A tyrosine on one helix of YfiR, an uncharacterized helix-turn-helix transcriptional regulator from Bacillus subtilis, gave an aromatic surface to an otherwise largely polar site. The binder set against this site was a three-helix miniprotein of 78 residues.

Target sequence: MSPKVTKEHKDKRQAEILEAAKTVFKRKGFELTTMKDVVEESGFSRGGVYLYFSSTEEMFRRIIETGLDEGLRKLDKSAEHQSVWASISSYLDELTEGLRDVADTLAPVQFEYLVTAWRNEERRQYLEKRYDLFVERFSRLLQKGIDQGEFQPVQPLATIAKFFLNMNDGIIQNALYFDEEKADVSGLAESAKLYLKTVLQADEK

Starting binder sequence: SSEFNDALFEVLWNTLLALLKAMKRNGAPEADIEEVKQLMLSLIDYFDKPDEDLSDEEDASYVEQVAALVERYRRQQQ

Structure prediction before any mutation:
């Protein structure tokens, strides 16, 4: 059996385990999810799960990392078919719509997991890795907009990316904690657009 | 019982996992790290057996082996 076939089989098993883990995390949250819960949900033997993942924390970090990478790839691919500004604007519109059901997503679980990052060195390092990945990838997307004549930024790209990430997380957090009127997701998304358009000096033409 | 065996496995597994993390953090010799990893694999193989194939004697043996590894590492940190 070739190494490629063996790698594909391993990747498929890991993906199946992670899908089971997502189901349990959404139901029980991060802290209450156990390896036993995931074993039961997956339908695999204990060995079939523990051989691939040592803990639910390892599973969760893999899930979040994959989700971030997929989201950034989707944004990059969108920018291949329309302006960078249109891609960012569409992202914010999709975010607004997707947050109607935020309690049924992994967002609450992610906030639960990261709330202790300030005093947990492993979680802090993981948070830092995600932060750096977003800042790098989003800055690269903004640079593409500059190269195409869409943007003439008045602030460093990394600063813009960091501020946008904070706004994005705040919008999600509001949607999680407050009813639609108090959360004001649409108003906040429009504020995010106004900020970006202003500091990028975006040219929609 | 099935619940007892699951609980015992999880205690032993989490103990070895914590030990392994401490050893890697403190730069323990690769041979010692590999010894812990091999015991973790052995735990998987043993506890994957049907409950009827598990024995109190072998359960106790695993408890003693895990305790011995933890104590040996703790002493080496003196």

All structures were computed, and the effect of each substitution was inferred from these predictions rather than measured. Target residues are labelled as such throughout; all others belong to the binder.

In the starting model, helix 1 placed F9 against target R46 and Y50, while W13 lay against target Y50 and S54 and hydrogen-bonded to that serine's backbone. L17 also touched target S54, and E10 hydrogen-bonded to target Y50. Salt bridges joined D6 to target K36 and R46, and K21 to target E122. From helix 2, I44 rested on target Y50 and L51, the F47 backbone hydrogen-bonded to target R46, and D48 touched that arginine while bonding to the backbone of target G47.

## Variant 1

The binder received L17Y, F47A, D53E and Q76S, and the predicted outcome for binding was essentially no change. Y17 lay against target S54 as the leucine had, so its ring found no new partner. A47 exchanged the backbone hydrogen bond to target R46 for packing, while positions 53 and 76 stayed outside the interface. The starting design was retained.

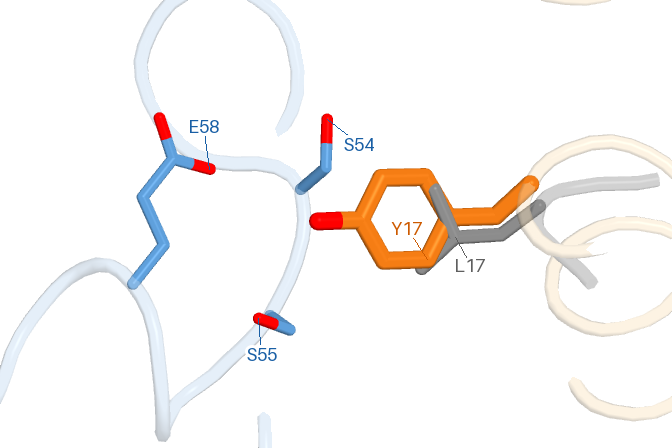
L17Y beside target S54, S55 and E58, with the old side chain in gray, the new one in orange and target residues in blue. In every panel, a dashed line is a polar contact in that particular model; a bond that most other predictions lack is treated as absent in the text.

## Variant 2

With E35A, D45K and F47A applied to helix 2, predicted binding was maintained. Positions 35 and 45 had no stable contacts before or after. A47 touched target R46 and kept the hydrogen bond, which came from the backbone and needed no aromatic ring. N5 also gained a bond to that arginine, but the substitutions were not kept.

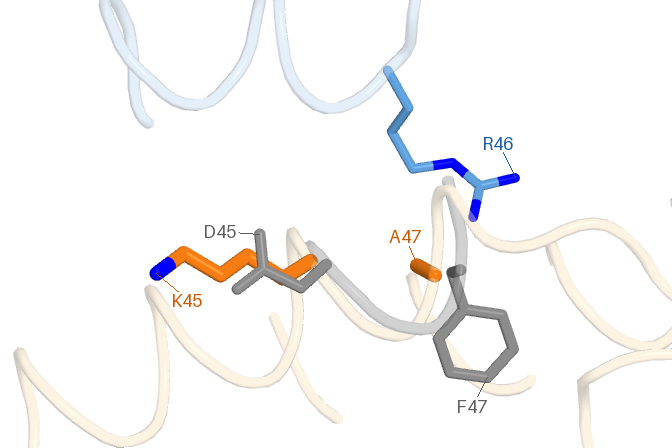
F47A and D45K, shown with target R46.

## Variant 3

Computed affinity following D53E and L54K turned out slightly higher. Neither loop position engaged the target, although D48 gained a salt bridge to target R46. The more polar loop may have influenced the nearby end of helix 2, but the two substitutions could not be credited separately. This became the best design so far.

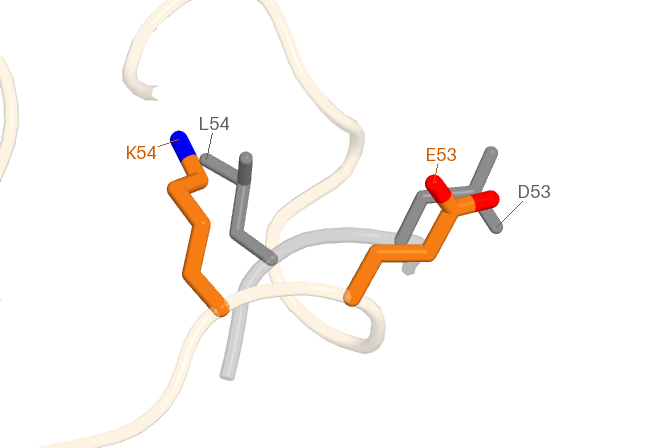
D53E and L54K, with no target residue near enough to draw.

## Variant 4

W13F, A18F and I44A were introduced, and the predicted outcome was a steep decline in binding. The binder could no longer be placed reliably. W13 and I44 had both contacted target Y50, whereas A18 had no partner. Phenylalanine lacks the hydrogen-bond donor of tryptophan, and alanine offers much less nonpolar surface than isoleucine, so either loss may have contributed. The variant was discarded.

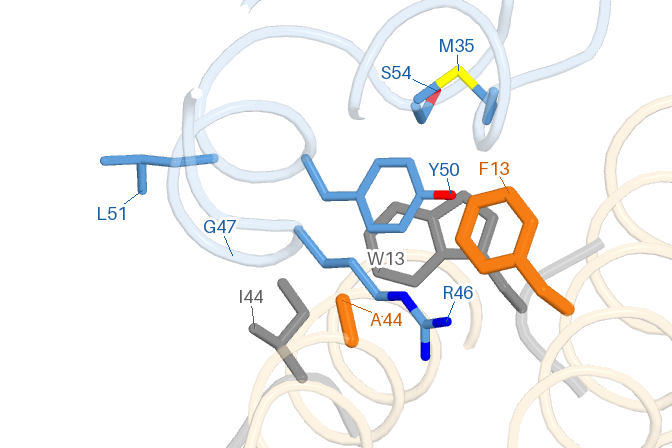
W13F and I44A among target R46, G47, Y50, L51 and S54.

## Variant 5

With F4Y, D45K, F47A and D51E applied, modelled binding was reduced. Only position 47 had engaged the target, and its hydrogen bond to target R46 gave way to a glancing contact. I44 shifted from target L51 to target G47, and D48 lost its salt bridge. New hydrogen bonds from E10 and D48 apparently did not compensate, and the set was dropped.

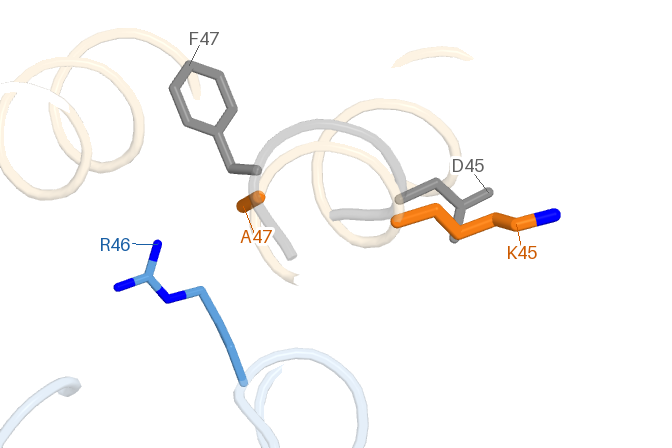
F47A and D45K in a view including target R46.

## Variant 6

Predicted affinity following N14D, E34A, E35A and Q76S turned out higher. None of these positions, spread over all three helices, held a stable contact before or after, so the contacts did not explain the gain. Alanine favors helices, and replacing two adjacent glutamates may have steadied helix 2. All four substitutions entered the best design so far.

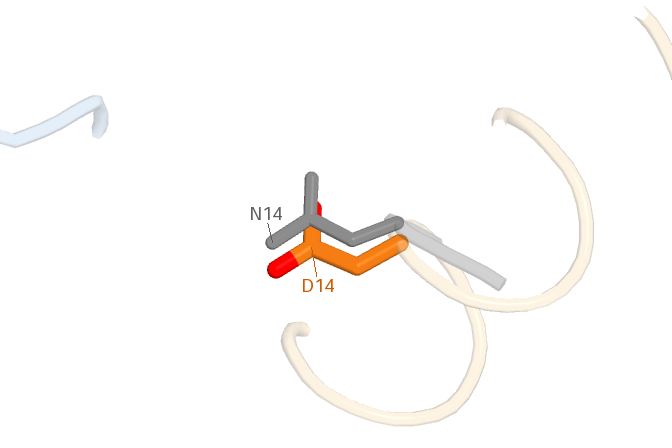
N14D, with no target residue within drawing range.

## Variant 7

The substitutions F4Y, L20K, F47A and D59N were made, with little change in expected binding. A47 only grazed target R46, and the other three positions stayed off the interface. I44 left target L51, while D48 traded its salt bridge with target R46 for packing and a bond to its backbone. Similar losses had accompanied a decline in variant 5, so they were not decisive alone. Nothing was carried forward.

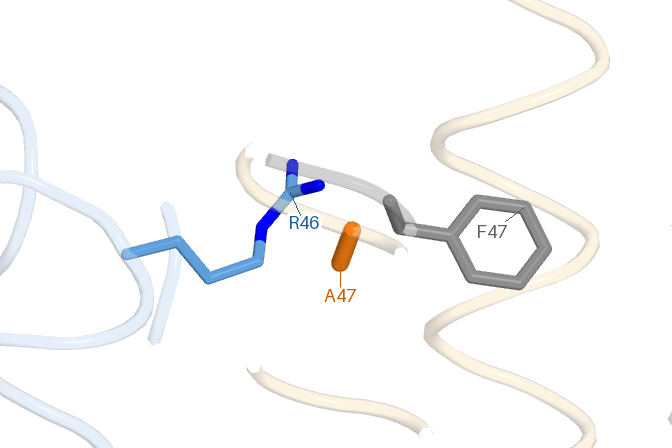
F47A next to target R46.

## Variant 8

With N5D, W13F, K21R and K24E applied to helix 1, predicted binding was sharply reduced, and no dependable arrangement of the complex emerged. N5 and K24 had lacked partners, and K21R preserved the charge that had paired with target E122. W13F, shared with variant 4, was the likeliest cause, since its smaller ring cannot donate a hydrogen bond to target S54, but it was never tested alone. The variant was rejected.

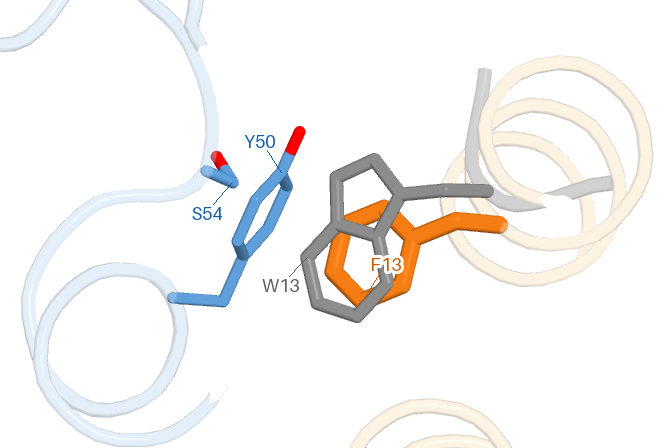
W13F with target Y50 and S54.

## Variant 9

Modelled affinity following D6K, F9E, W13D and K21H turned out far lower, and the binder's position became uncertain. D6K put a positive charge where aspartate had paired with target K36 and R46. F9E and W13D replaced both rings contacting target Y50 with carboxylates, and K21H largely removed the charge facing target E122. Any of these could have mattered, and none was kept.

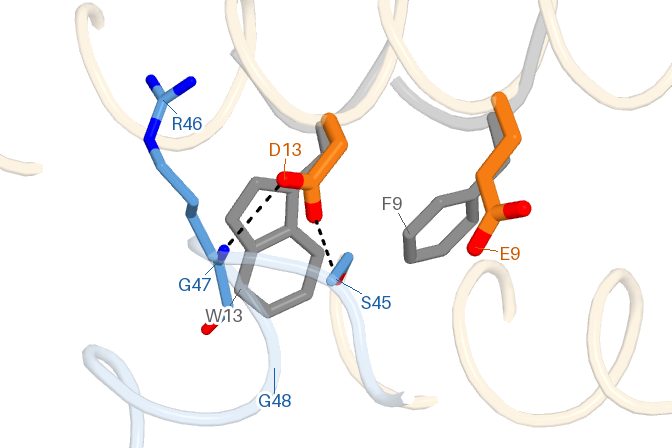
W13D and F9E near target S45, R46, G47 and G48, with the old binder superimposed on the new pose.

## Variant 10

The binder received D14N and D45V, and the computed outcome for binding was no appreciable change. The restored N14 remained without a partner. V45 brushed target M1, which L41 now also contacted, but chain ends are often mobile and may offer little support. The best design so far stood.

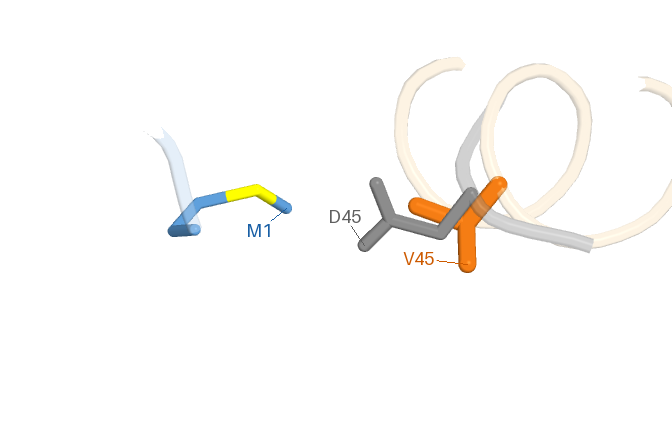
D45V beside target M1.

## Variant 11

With V11I, K24E and A28S applied, binding was predicted to be maintained. These positions in helix 1 and the following loop made no lasting contact in either form, which may explain why even a charge reversal was tolerated. The substitutions were not adopted.

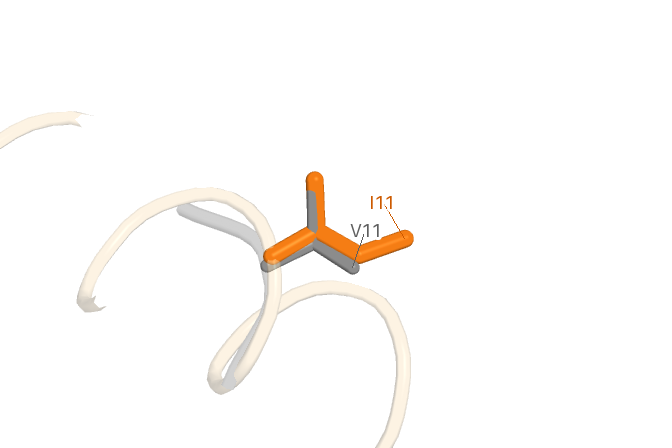
V11I, with no target residue close enough to appear.

## Variant 12

Expected affinity following F9I and L41I turned out much lower, with no trustworthy placement of the binder. F9 had rested on target R46 and Y50, whereas L41 had only skimmed target L51. A flat ring suits both arginine and tyrosine, making its loss the more plausible cause, although either new isoleucine might also have disturbed helix packing. Both were discarded.

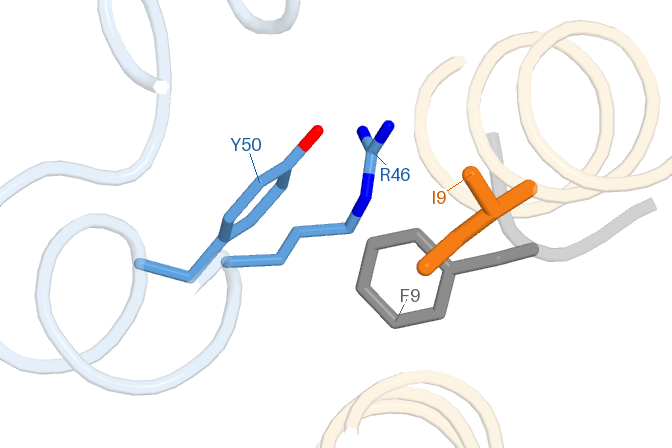
F9I with target R46 and Y50.

## Variant 13

S2A, F4Y, D14N and F47A were introduced, and the predicted outcome was a decline in binding. The three helix 1 positions remained outside the interface, while A47 lost the hydrogen bond to target R46 and scarcely reached it. I44 again left target L51 and D48 lost its salt bridge, although E10 and D48 gained hydrogen bonds. The resemblance to the neutral variant 7 left the cause unclear, and the set was dropped.

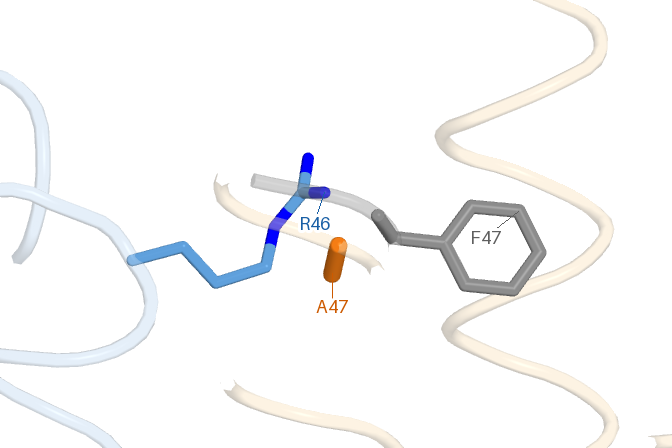
F47A alongside target R46.

## Variant 14

With W13M, I44Y and F47Q applied, computed binding was greatly reduced, and the complex had no well-defined geometry. Methionine could supply neither the broad ring nor the hydrogen bond of W13, and tyrosine may have been too bulky where I44 had met target Y50 and L51. Glutamine could in principle have preserved the backbone bond at position 47. The effects were not separable, and the variant was rejected.

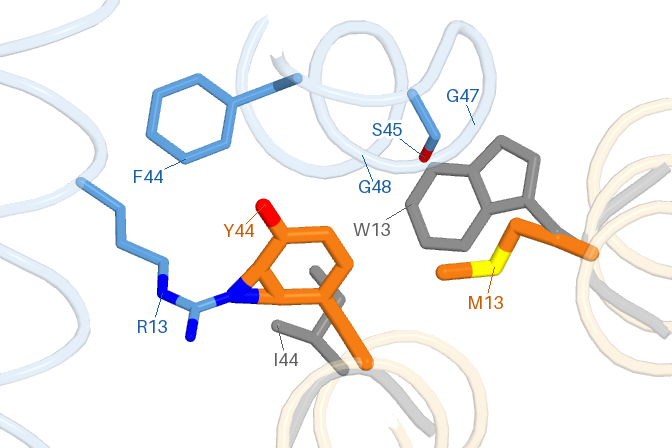
I44Y and W13M near target R13, F44, S45, G47 and G48, with the old binder overlaid on the new pose.

## Variant 15

Predicted affinity following F4Y, K24E, A34E and K49L turned out far lower. None of these positions contacted the target steadily before or after, so the contacts offered no explanation. Three substitutions made an acidic binder more negative, and A34E undid part of variant 6, so an effect on the fold was conceivable. None was retained.

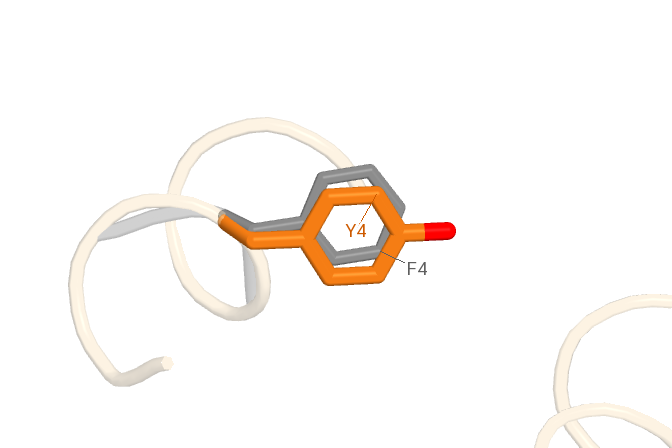
F4Y, with no target residue near enough to show.

## Variant 16

D59N and S76Q were made in helix 3, and the modelled outcome for binding was little or no change. Both positions remained free of stable contacts. Together with variant 1, this suggested that S76 had contributed little to the gain in variant 6. The best design so far was unaltered.

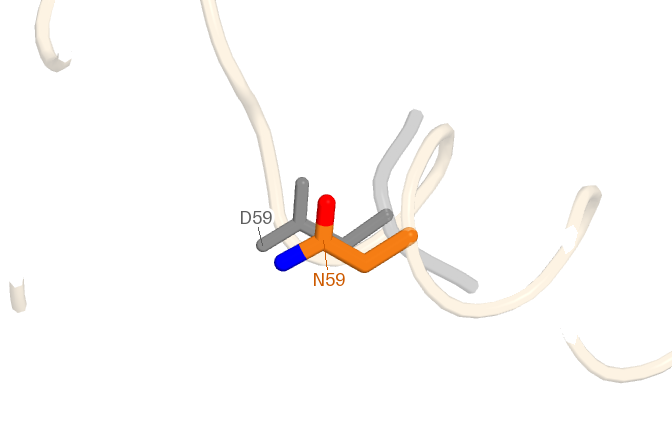
D59N, with no target residue in range.

## Variant 17

With F47A, K49V and D59N applied, predicted binding was enhanced. A47 nestled against target R46 in place of the backbone hydrogen bond, while positions 49 and 59 stayed off the interface. D48 gained a hydrogen bond to target S45 but lost its salt bridge, and I44 left target L51. Since F47A and D59N had appeared earlier without benefit, V49 may have helped by adjusting the loop after helix 2, although no variant isolated it. All three were kept.

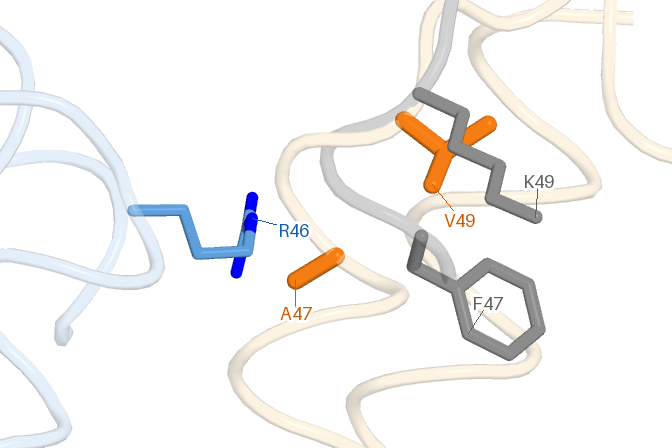
F47A and K49V with target R46.

## What the predictions favored

Variant 17 was the best design overall, combining N14D, E34A, E35A, F47A, K49V, D53E, L54K, D59N and Q76S. Its predicted binding was far better than that of the starting design, although its interface was modelled with only moderate confidence.

Final binder sequence: SSEFNDALFEVLWDTLLALLKAMKRNGAPEADIAAVKQLMLSLIDYADVPDEEKSDEENASYVEQVAALVERYRRSQQ

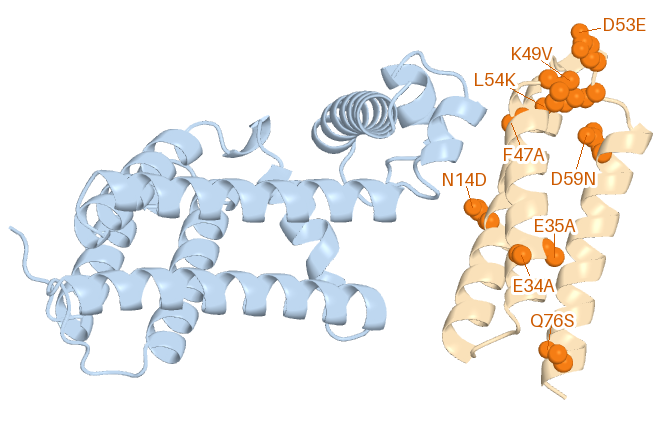
The final complex, with the target in pale blue, the binder in pale orange and side chains that differ from the start as orange spheres.

The predictions favored two aromatic residues on helix 1: phenylalanine at position 9 against target R46 and Y50, and tryptophan at position 13 against target Y50 and S54, bonding to the serine's backbone. Medium-sized aliphatic residues completed the patch, with I44 on target G47 and Y50, and L17 on target S54, where tyrosine was also tolerated. Two aspartates supplied polar contacts, D6 pairing with target R46, and D48 bonding to target S45 and the backbone of target R46 and G47. The initial contacts of E10 and K21 did not persist.

Position 47 needed no ring, although alanine there accompanied better, unchanged and worse predictions. The other retained substitutions lay outside the interface and presumably acted indirectly, if at all. Such positions were not always safe to alter, as variant 15 showed, and F4Y never accompanied a gain. Above all, the predictions argued against replacing F9, W13 or I44: every variant that did so, always alongside other substitutions, fared far worse.